User: A lone glutamate sits among the largely hydrophobic residues of this mostly helical site on a DUF721 domain-containing protein from Fibrobacter. How does the nanobody meet it?

Target: MFETKRTSNKSYTGNKVQDIQVLLERVLQKNHITEDINFKTISERFSEVVGPLLVGHVKPEKIDKNILVLKVANSALKFEMNLQKKAIIGKCNTLLGKPFIQGIRFV

Starting nanobody: EVQLVESGGGVVQPGGSLRLSCAASGFTISSYVMAWYRQAAGIERELIASIFRKGYLMYVDSVKGRFTISRDNSENTMYLQMNSLRAEDTGLYYCARVFLVNPSHNYWGQGTLVTVSS

Co-folded model of the target and the binder:
């Protein structure tokens, strides 16, 4: 007598609204984890992004909704970095292997 | 044509001084980030000092207080005043027009040799 075993799926737990909320929370958690990984990558390799001239004078603070936040204490340096904003975004995204960073905010 | 010509290298005793010059042509020196690099035997070229478009200066710790970068916009020339020289300062010194995000696009001079002999 042959018995075919099927993998059962437990996707039918009831309330569709709660299922959507669970999926949304899972997506948000994944995005937060992705931001943390990408921020760590940029922060650990920041000299490749801004170069050896700037690396000791600029501090990456966080990624906030695809915006890289950089702390810069000197106005002349902030001026220079604003001129390089597009290039910095490109360097970050090349380093990440995907177009994740969409802008930069200087604090 | 962009050209950078370093001069002023030579042999000096420990504790001595040298002044390096970098004459630029084909561009206006104050419109770019300019820097001095040095290369000791068996080591990669390292940044030691920079001057930004707005005149902001940056130095690595090993030369801070001993070396002074400056520029003369009327002569289109950058300088490195090196004081209190040590044996570890021996190397080939390059000036560079720096392209911050793509260093492979830096323009380099030929280098000038500094030897600090004991």
């Amino acid at each position: 007598m042959f018995e075919t075993k099927r993998t059962s799926n437990k996707s039918y737990t009831g309330n569709k609204v709660q299922d959507i909320q669970v999926l949304l929370e899972r997506v948000l958690q994944k995005n937060h984890i992705t931001e943390d990984i990408n921020f760590k990558t940029i922060s650990e390799r920041f000299s490749e992004v801004v170069g050896p001239l700037l690396v000791g004078h600029v501090k990456p603070e966080k990624i906030d909704k695809n915006i890289l936040v950089l702390k810069v204490a000197n106005s002349a340096l902030k001026f220079e970095m604003n001129l390089q904003k597009k290039a910095i975004i490109g360097k970050c995204n090349t380093l990440l292997g995907k177009p994740f960073i969409q802008g930069i905010r200087f604090v | 044509e962009v050209q950078l010509v370093e001069s002023g290298g030579g042999v000096v005793q420990p504790g001595g001084s040298l002044r390096l010059s970098c004459a630029a042509s084909g561009f206006t020196i104050s419109s770019y980030v300019m820097a001095w690099y040095r290369q000791a035997a068996g080591i990669e070229r390292e940044l030691i000092a920079s001057i930004f478009r707005k005149g902001y200066l940056m130095y690595v710790d090993s030369v801070k207080g001993r070396f002074t970068i400056s520029r003369d916009n009327s002569e289109n020339t950058m300088y490195l005043q090196m004081n209190s020289l040590r044996a570890e300062d021996t190397g080939l010194y390059y000036c560079a027009r720096v392209f911050l995000v793509n260093p492979s696009h830096n323009y380099w001079g030929q280098g000038t040799l500094v030897t600090v002999s004991s």

Model: That glutamate is target E80, numbering sequentially along each chain rather than by an antibody scheme. Binder R53 forms a salt bridge with it, while binder V33 and F52 rest against it. From CDR3, binder L100 touches it too, and V101 reaches target Q84, A87, I88 and K91. All structures and binding changes here are computed, not measured.

User: For the first trial, sort binder F52->L/R53->G into one of three bins: stronger, weaker or no change.

Model: Weaker, by prediction. In CDR2, binder F52 covers target L53, L54, L77 and E80, while R53 pairs with E80 and touches target L83. The variant cannot be placed reliably on the target. Losing the ring or the salt bridge could explain that. The start remains the working design.

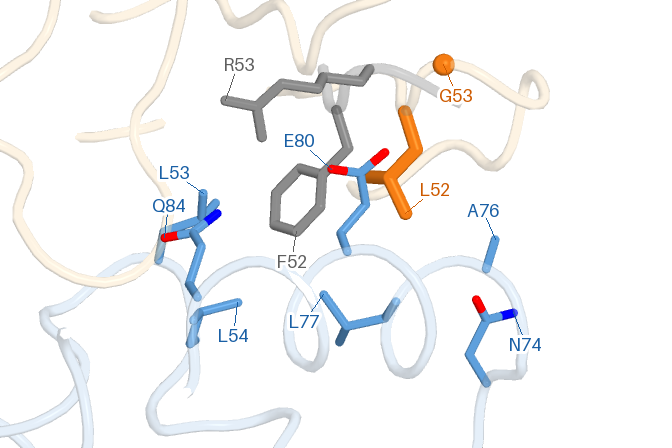
F52->L/R53->G near target L53, L54, L77 and E80, with old side chains gray, new ones orange and target residues blue. Dashes in these pictures mark polar contacts in a single prediction; some don't hold up in repeat predictions, and the text doesn't count them.

User: Tell me plainly whether S50->F/K54->M helps or harms binding.

Model: Neither, really, in the prediction, so it is not kept. In CDR2, binder F50 adds target L54 to the serine's contact with L53, and M54 touches target F79 as the lysine does. Binder L100 gains a backbone hydrogen bond to target Q84, but both it and F52 lose target L53, so gains and losses may cancel.

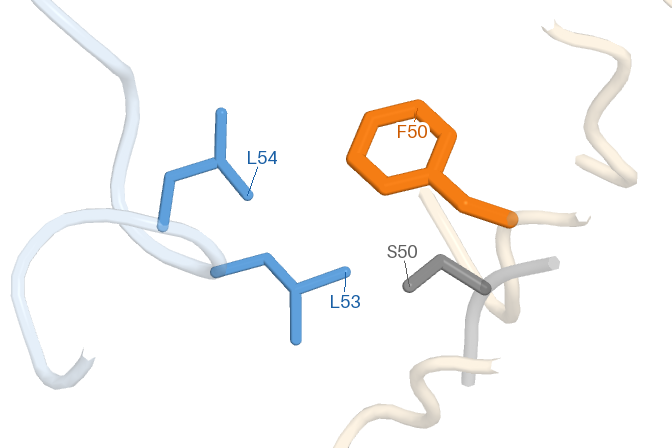
S50->F beside target L53 and L54.

User: Give a verdict on A35->V/V98->S/V101->L: tighter, looser or the same?

Model: The same, as modelled, and the working design stands. Binder positions 35 in CDR1 and 98 in CDR3 make no lasting target contact before or after. The longer L101 keeps valine's contacts and reaches target V50, but binder F52 and L100 slip off target L53.

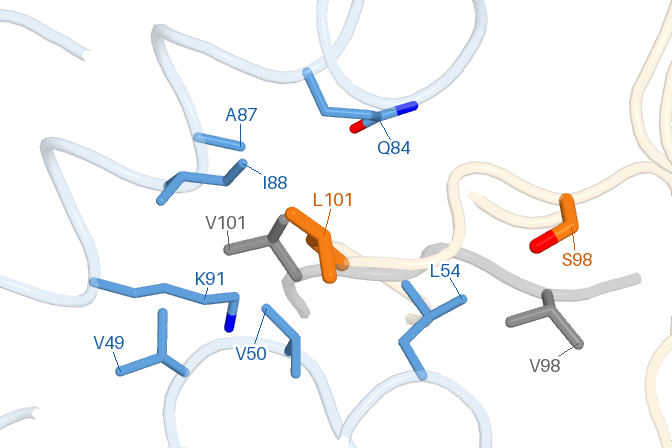
V101->L and V98->S, with target V50, Q84, I88 and K91.

User: Is the V33->Y/M58->T variant predicted to bind more strongly?

Model: No, it is predicted to bind more weakly and is dropped. Binder V33 in CDR1 touches target E80, and M58 in CDR2 lies against target L53 and H57. The variant has no dependable placement. Tyrosine might crowd the interface, or threonine might fall short of methionine's partners.

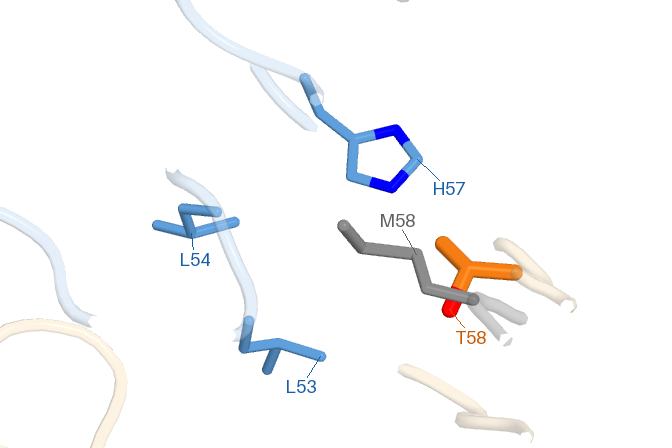
M58->T near target L53, L54 and H57.

User: Can you tell me whether Y56->F improves or worsens binding?

Model: Neither; the prediction looks neutral, so tyrosine stays. Without its hydroxyl, this CDR2 ring still meets target N74 and A76 and adds L77, while binder F52 loses target L53.

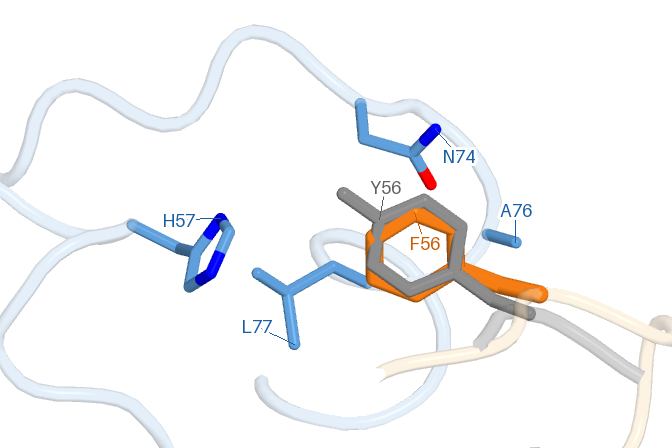
Y56->F among target H57, N74, A76 and L77.

User: Where does K54->F/M58->H/V101->Y belong: stronger, weaker or unchanged?

Model: Predicted weaker, and set aside. Originally, binder K54 touches target F79, M58 touches target L53 and H57, and V101 nestles by target A87 and I88. No trustworthy arrangement emerges afterward. The new rings may be hard to accommodate, but this trial cannot single one out.

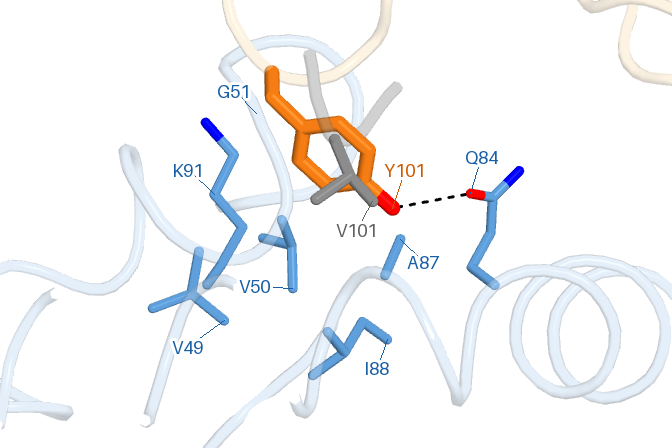
V101->Y near target V50, Q84, A87, I88 and K91.

User: Does V33->N/L100->N help or harm?

Model: It harms predicted binding and is not kept. Both binder residues touch target E80, and L100 also meets target L53, L54 and Q84. With asparagines, the binding position is uncertain. Polar amides are probably costly to bury beside those leucines without hydrogen-bond partners.

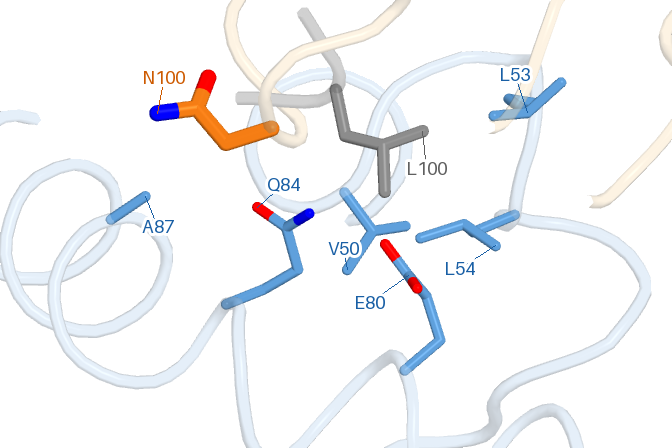
L100->N beside target L53, L54, E80 and Q84.

User: Tighter, looser or the same for F52->Y/Y56->Q?

Model: Looser, as computed, so neither mutation stays. The variant gives no reliable contacts to compare. A hydroxyl at binder 52 may sit poorly among target L53, L54 and L77, while glutamine removes the ring that lies against target N74 and A76.

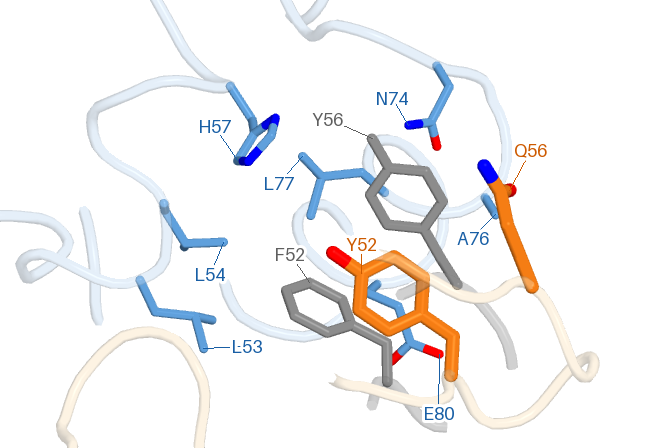
F52->Y/Y56->Q near target L54, N74, A76 and L77.

User: Is F52->V/Y56->K expected to bind more strongly?

Model: No, it is predicted to be comparable, leaving the working design unchanged. Binder V52 loses the target leucines and keeps only E80, and K56 keeps only target N74. Meanwhile binder R53 gains a backbone hydrogen bond to target E80 and M58 reaches target L77, which may compensate. The ring at 52 thus appears replaceable in some settings.

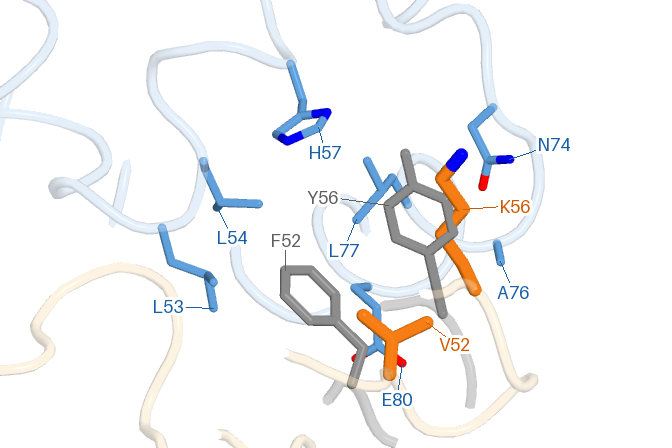
F52->V/Y56->K with target N74, L77 and E80.

User: Does F52->L/Y56->W/L100->F improve or worsen binding?

Model: Neither, by prediction, and it is not adopted. Binder L52 trades target L53 and L54 for A76, while the broad W56 adds target H57 and L77. Binder F100 packs against only target L54 but forms a backbone hydrogen bond to Q84. Binder K54 also gains target A76, and F99 gains target Q84. The packing seems merely redistributed.

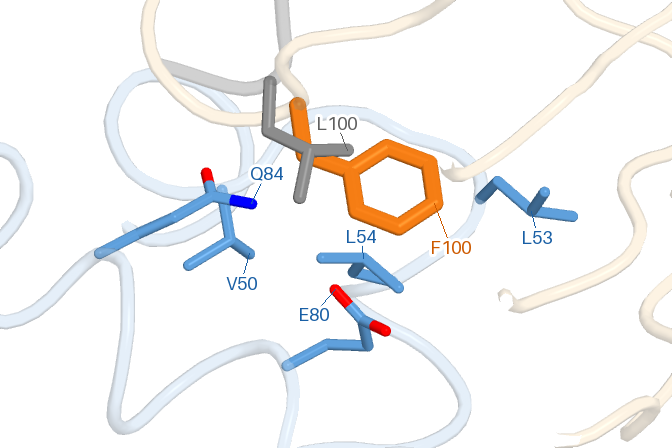
L100->F near target L53, L54, E80 and Q84.

User: Which bin takes M58->D/V101->M: stronger, weaker or no change?

Model: Stronger, in the prediction, and this becomes the working design. Binder D58 gives up target L53 but hydrogen-bonds to H57, a natural partner for a carboxylate. M101 keeps valine's contacts and extends to target V50. Binder R53 adds target F79 and a backbone hydrogen bond to E80, while Y56 shifts from target A76 to L77. Either mutation could be responsible.

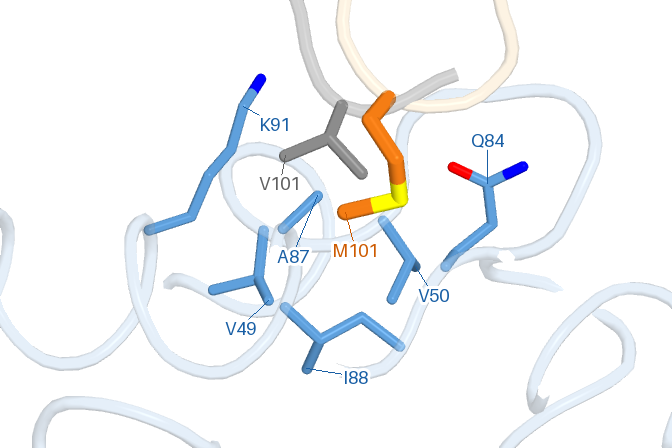
V101->M among target V50, Q84, A87, I88 and K91.

User: On this background, tell me plainly whether Y56->F helps or harms.

Model: It helps predicted binding and is carried forward. The binder ring keeps target N74 and L77 and adds H57. The same mutation is neutral on the starting design, so context matters. Perhaps, with the ring already against target L77 and aspartate at binder 58, the hydroxyl has become a burden.

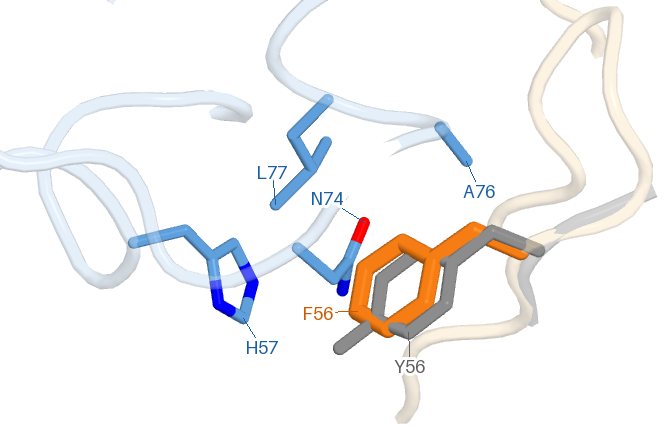
Y56->F beside target H57, N74 and L77.

User: What is the verdict on L100->P/N102->F/H105->N: tighter, looser or the same?

Model: Tighter, as modelled, and all three CDR3 mutations join the working design. Binder N102 only grazes target K91, whereas F102 lies against both A87 and K91. Binder P100 keeps target L54 but loses L53 and E80, and position 105 has no stable contact either way. Binder V33 and F52 pick up target L53, while R53 loses its packing against E80. The ring may bury more surface and proline may stiffen the loop, though their effects are not separated.

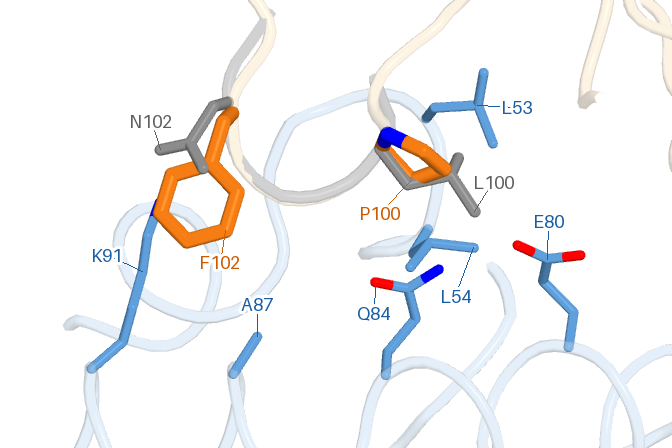
L100->P and N102->F with target L54, Q84, A87 and K91.

User: Is M101->V/S104->E predicted to bind more strongly?

Model: Yes, it is predicted stronger, and both are kept. Binder V101 has the same partners as methionine, including target V50, and neither residue at 104 steadily touches the target. Nearby, binder P100 gains target Q84 and P103 gains target P52. CDR3 may settle more snugly, but the mutated residues' own contacts do not explain the gain.

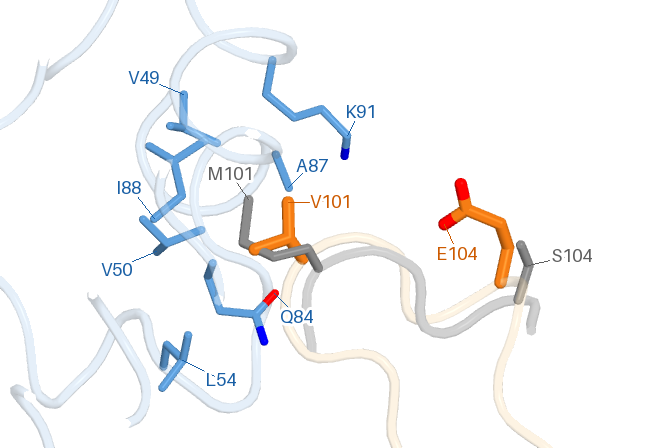
M101->V/S104->E with target V50, Q84, I88 and K91.

User: Can you tell me whether K54->A improves or worsens binding?

Model: Neither; it computes as neutral, and lysine stays. Binder K54 leans on target F79, which alanine hardly reaches. That suggests neither this contact nor the charge contributes much.

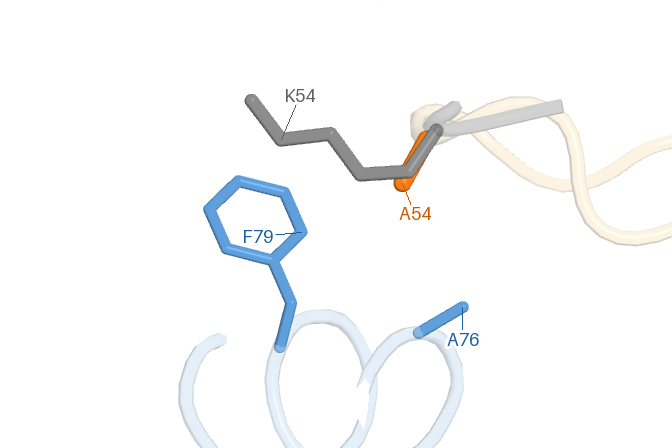
K54->A near target A76 and F79.

User: Sort V33->L/F52->S/F102->L: stronger, weaker or no change?

Model: Far weaker, by prediction, and discarded. In the working design, binder V33 and F52 share target L53 and E80, F52 also covers target L54 and L77, and F102 meets target A87 and K91. The variant has no convincing placement. A small polar serine could leave the leucines uncovered, although the other mutations may contribute.

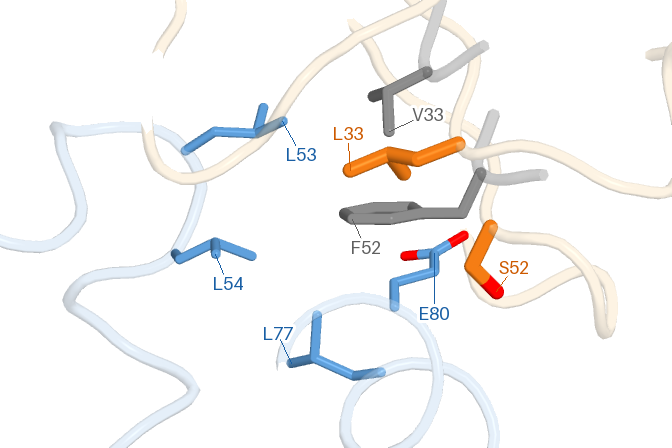
F52->S and V33->L near target L53, L54, L77 and E80.

User: Does D58->S/V101->Y help or harm?

Model: It harms predicted binding greatly, so the working design holds. Binder S58 still hydrogen-bonds to target H57 but no longer packs against it. Binder Y101 adds target L54 and loses packing against K91, while keeping that backbone hydrogen bond. Binder V33 loses target L53 and E80, and P100 loses target L54. The bulky tyrosine may pry the interface apart, but it is not tested alone.

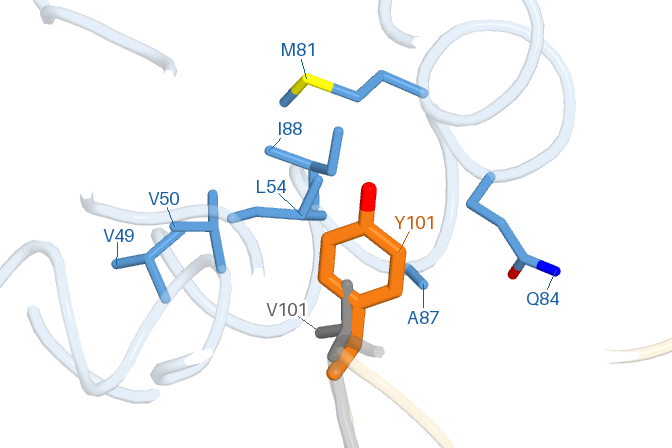
V101->Y among target V50, L54, Q84, A87 and I88.

User: Give a verdict on D58->Y: tighter, looser or the same?

Model: The same, as predicted, so aspartate stays. Binder Y58 rests against target H57 without the hydrogen bond, and framework L47 of the binder loses target L53. Ring packing may substitute for the polar interaction.

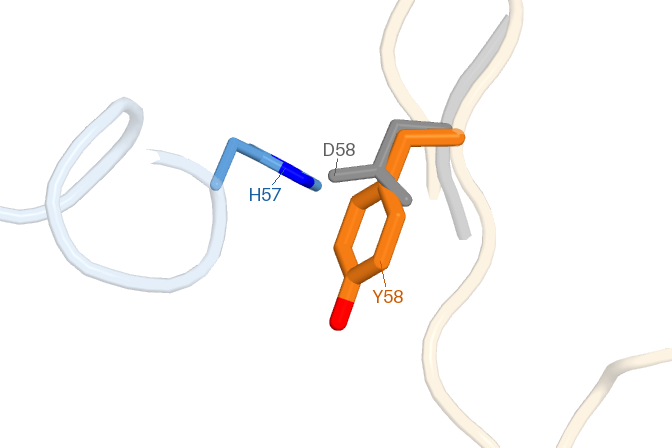
D58->Y beside target H57.

User: Which design comes out best overall?

Model: The one carrying Y56->F/M58->D/L100->P/N102->F/S104->E/H105->N, with binder 101 back at valine. It is predicted to bind far better than the start, and its interface is modelled with confidence.

Final nanobody: EVQLVESGGGVVQPGGSLRLSCAASGFTISSYVMAWYRQAAGIERELIASIFRKGFLDYVDSVKGRFTISRDNSENTMYLQMNSLRAEDTGLYYCARVFPVFPENNYWGQGTLVTVSS

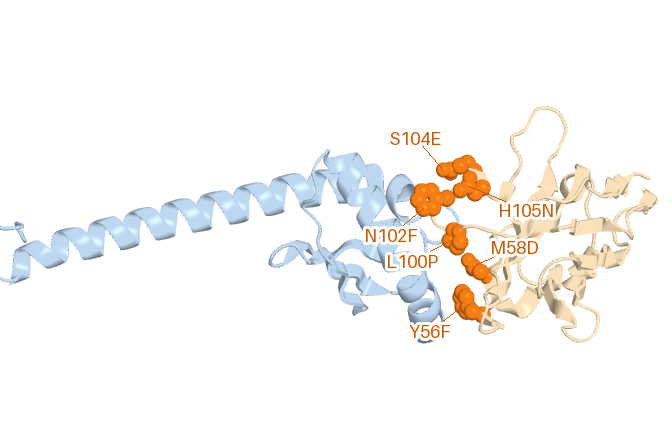
The whole final complex, with the target pale blue, the binder pale orange and side chains that differ from the start as orange spheres.

User: What does this target want from a binder?

Model: The predictions favor hydrophobic coverage with a few well-placed polar partners. Binder V33 and F52 cover the patch around target L53 and E80, and R53 supplies the salt bridge, though none is mutated alone. Phenylalanine suits binder 56, against target L77, once aspartate is at 58. That position can meet target H57 with either aspartate or tyrosine, and binder 54 tolerates even alanine.

In CDR3, they favor proline at 100 against target L54 and Q84, an aliphatic residue such as valine at 101 between target V50 and I88, and phenylalanine at 102 over target A87 and K91. The backbone hydrogen bond from binder 101 to target K91 persists through every improvement.

They disfavor combinations that put tyrosine at binder 101, put polar groups at 52 or 100, replace V33 or remove R53. Those warnings all come from grouped mutations, so each marks a risk rather than an isolated cause.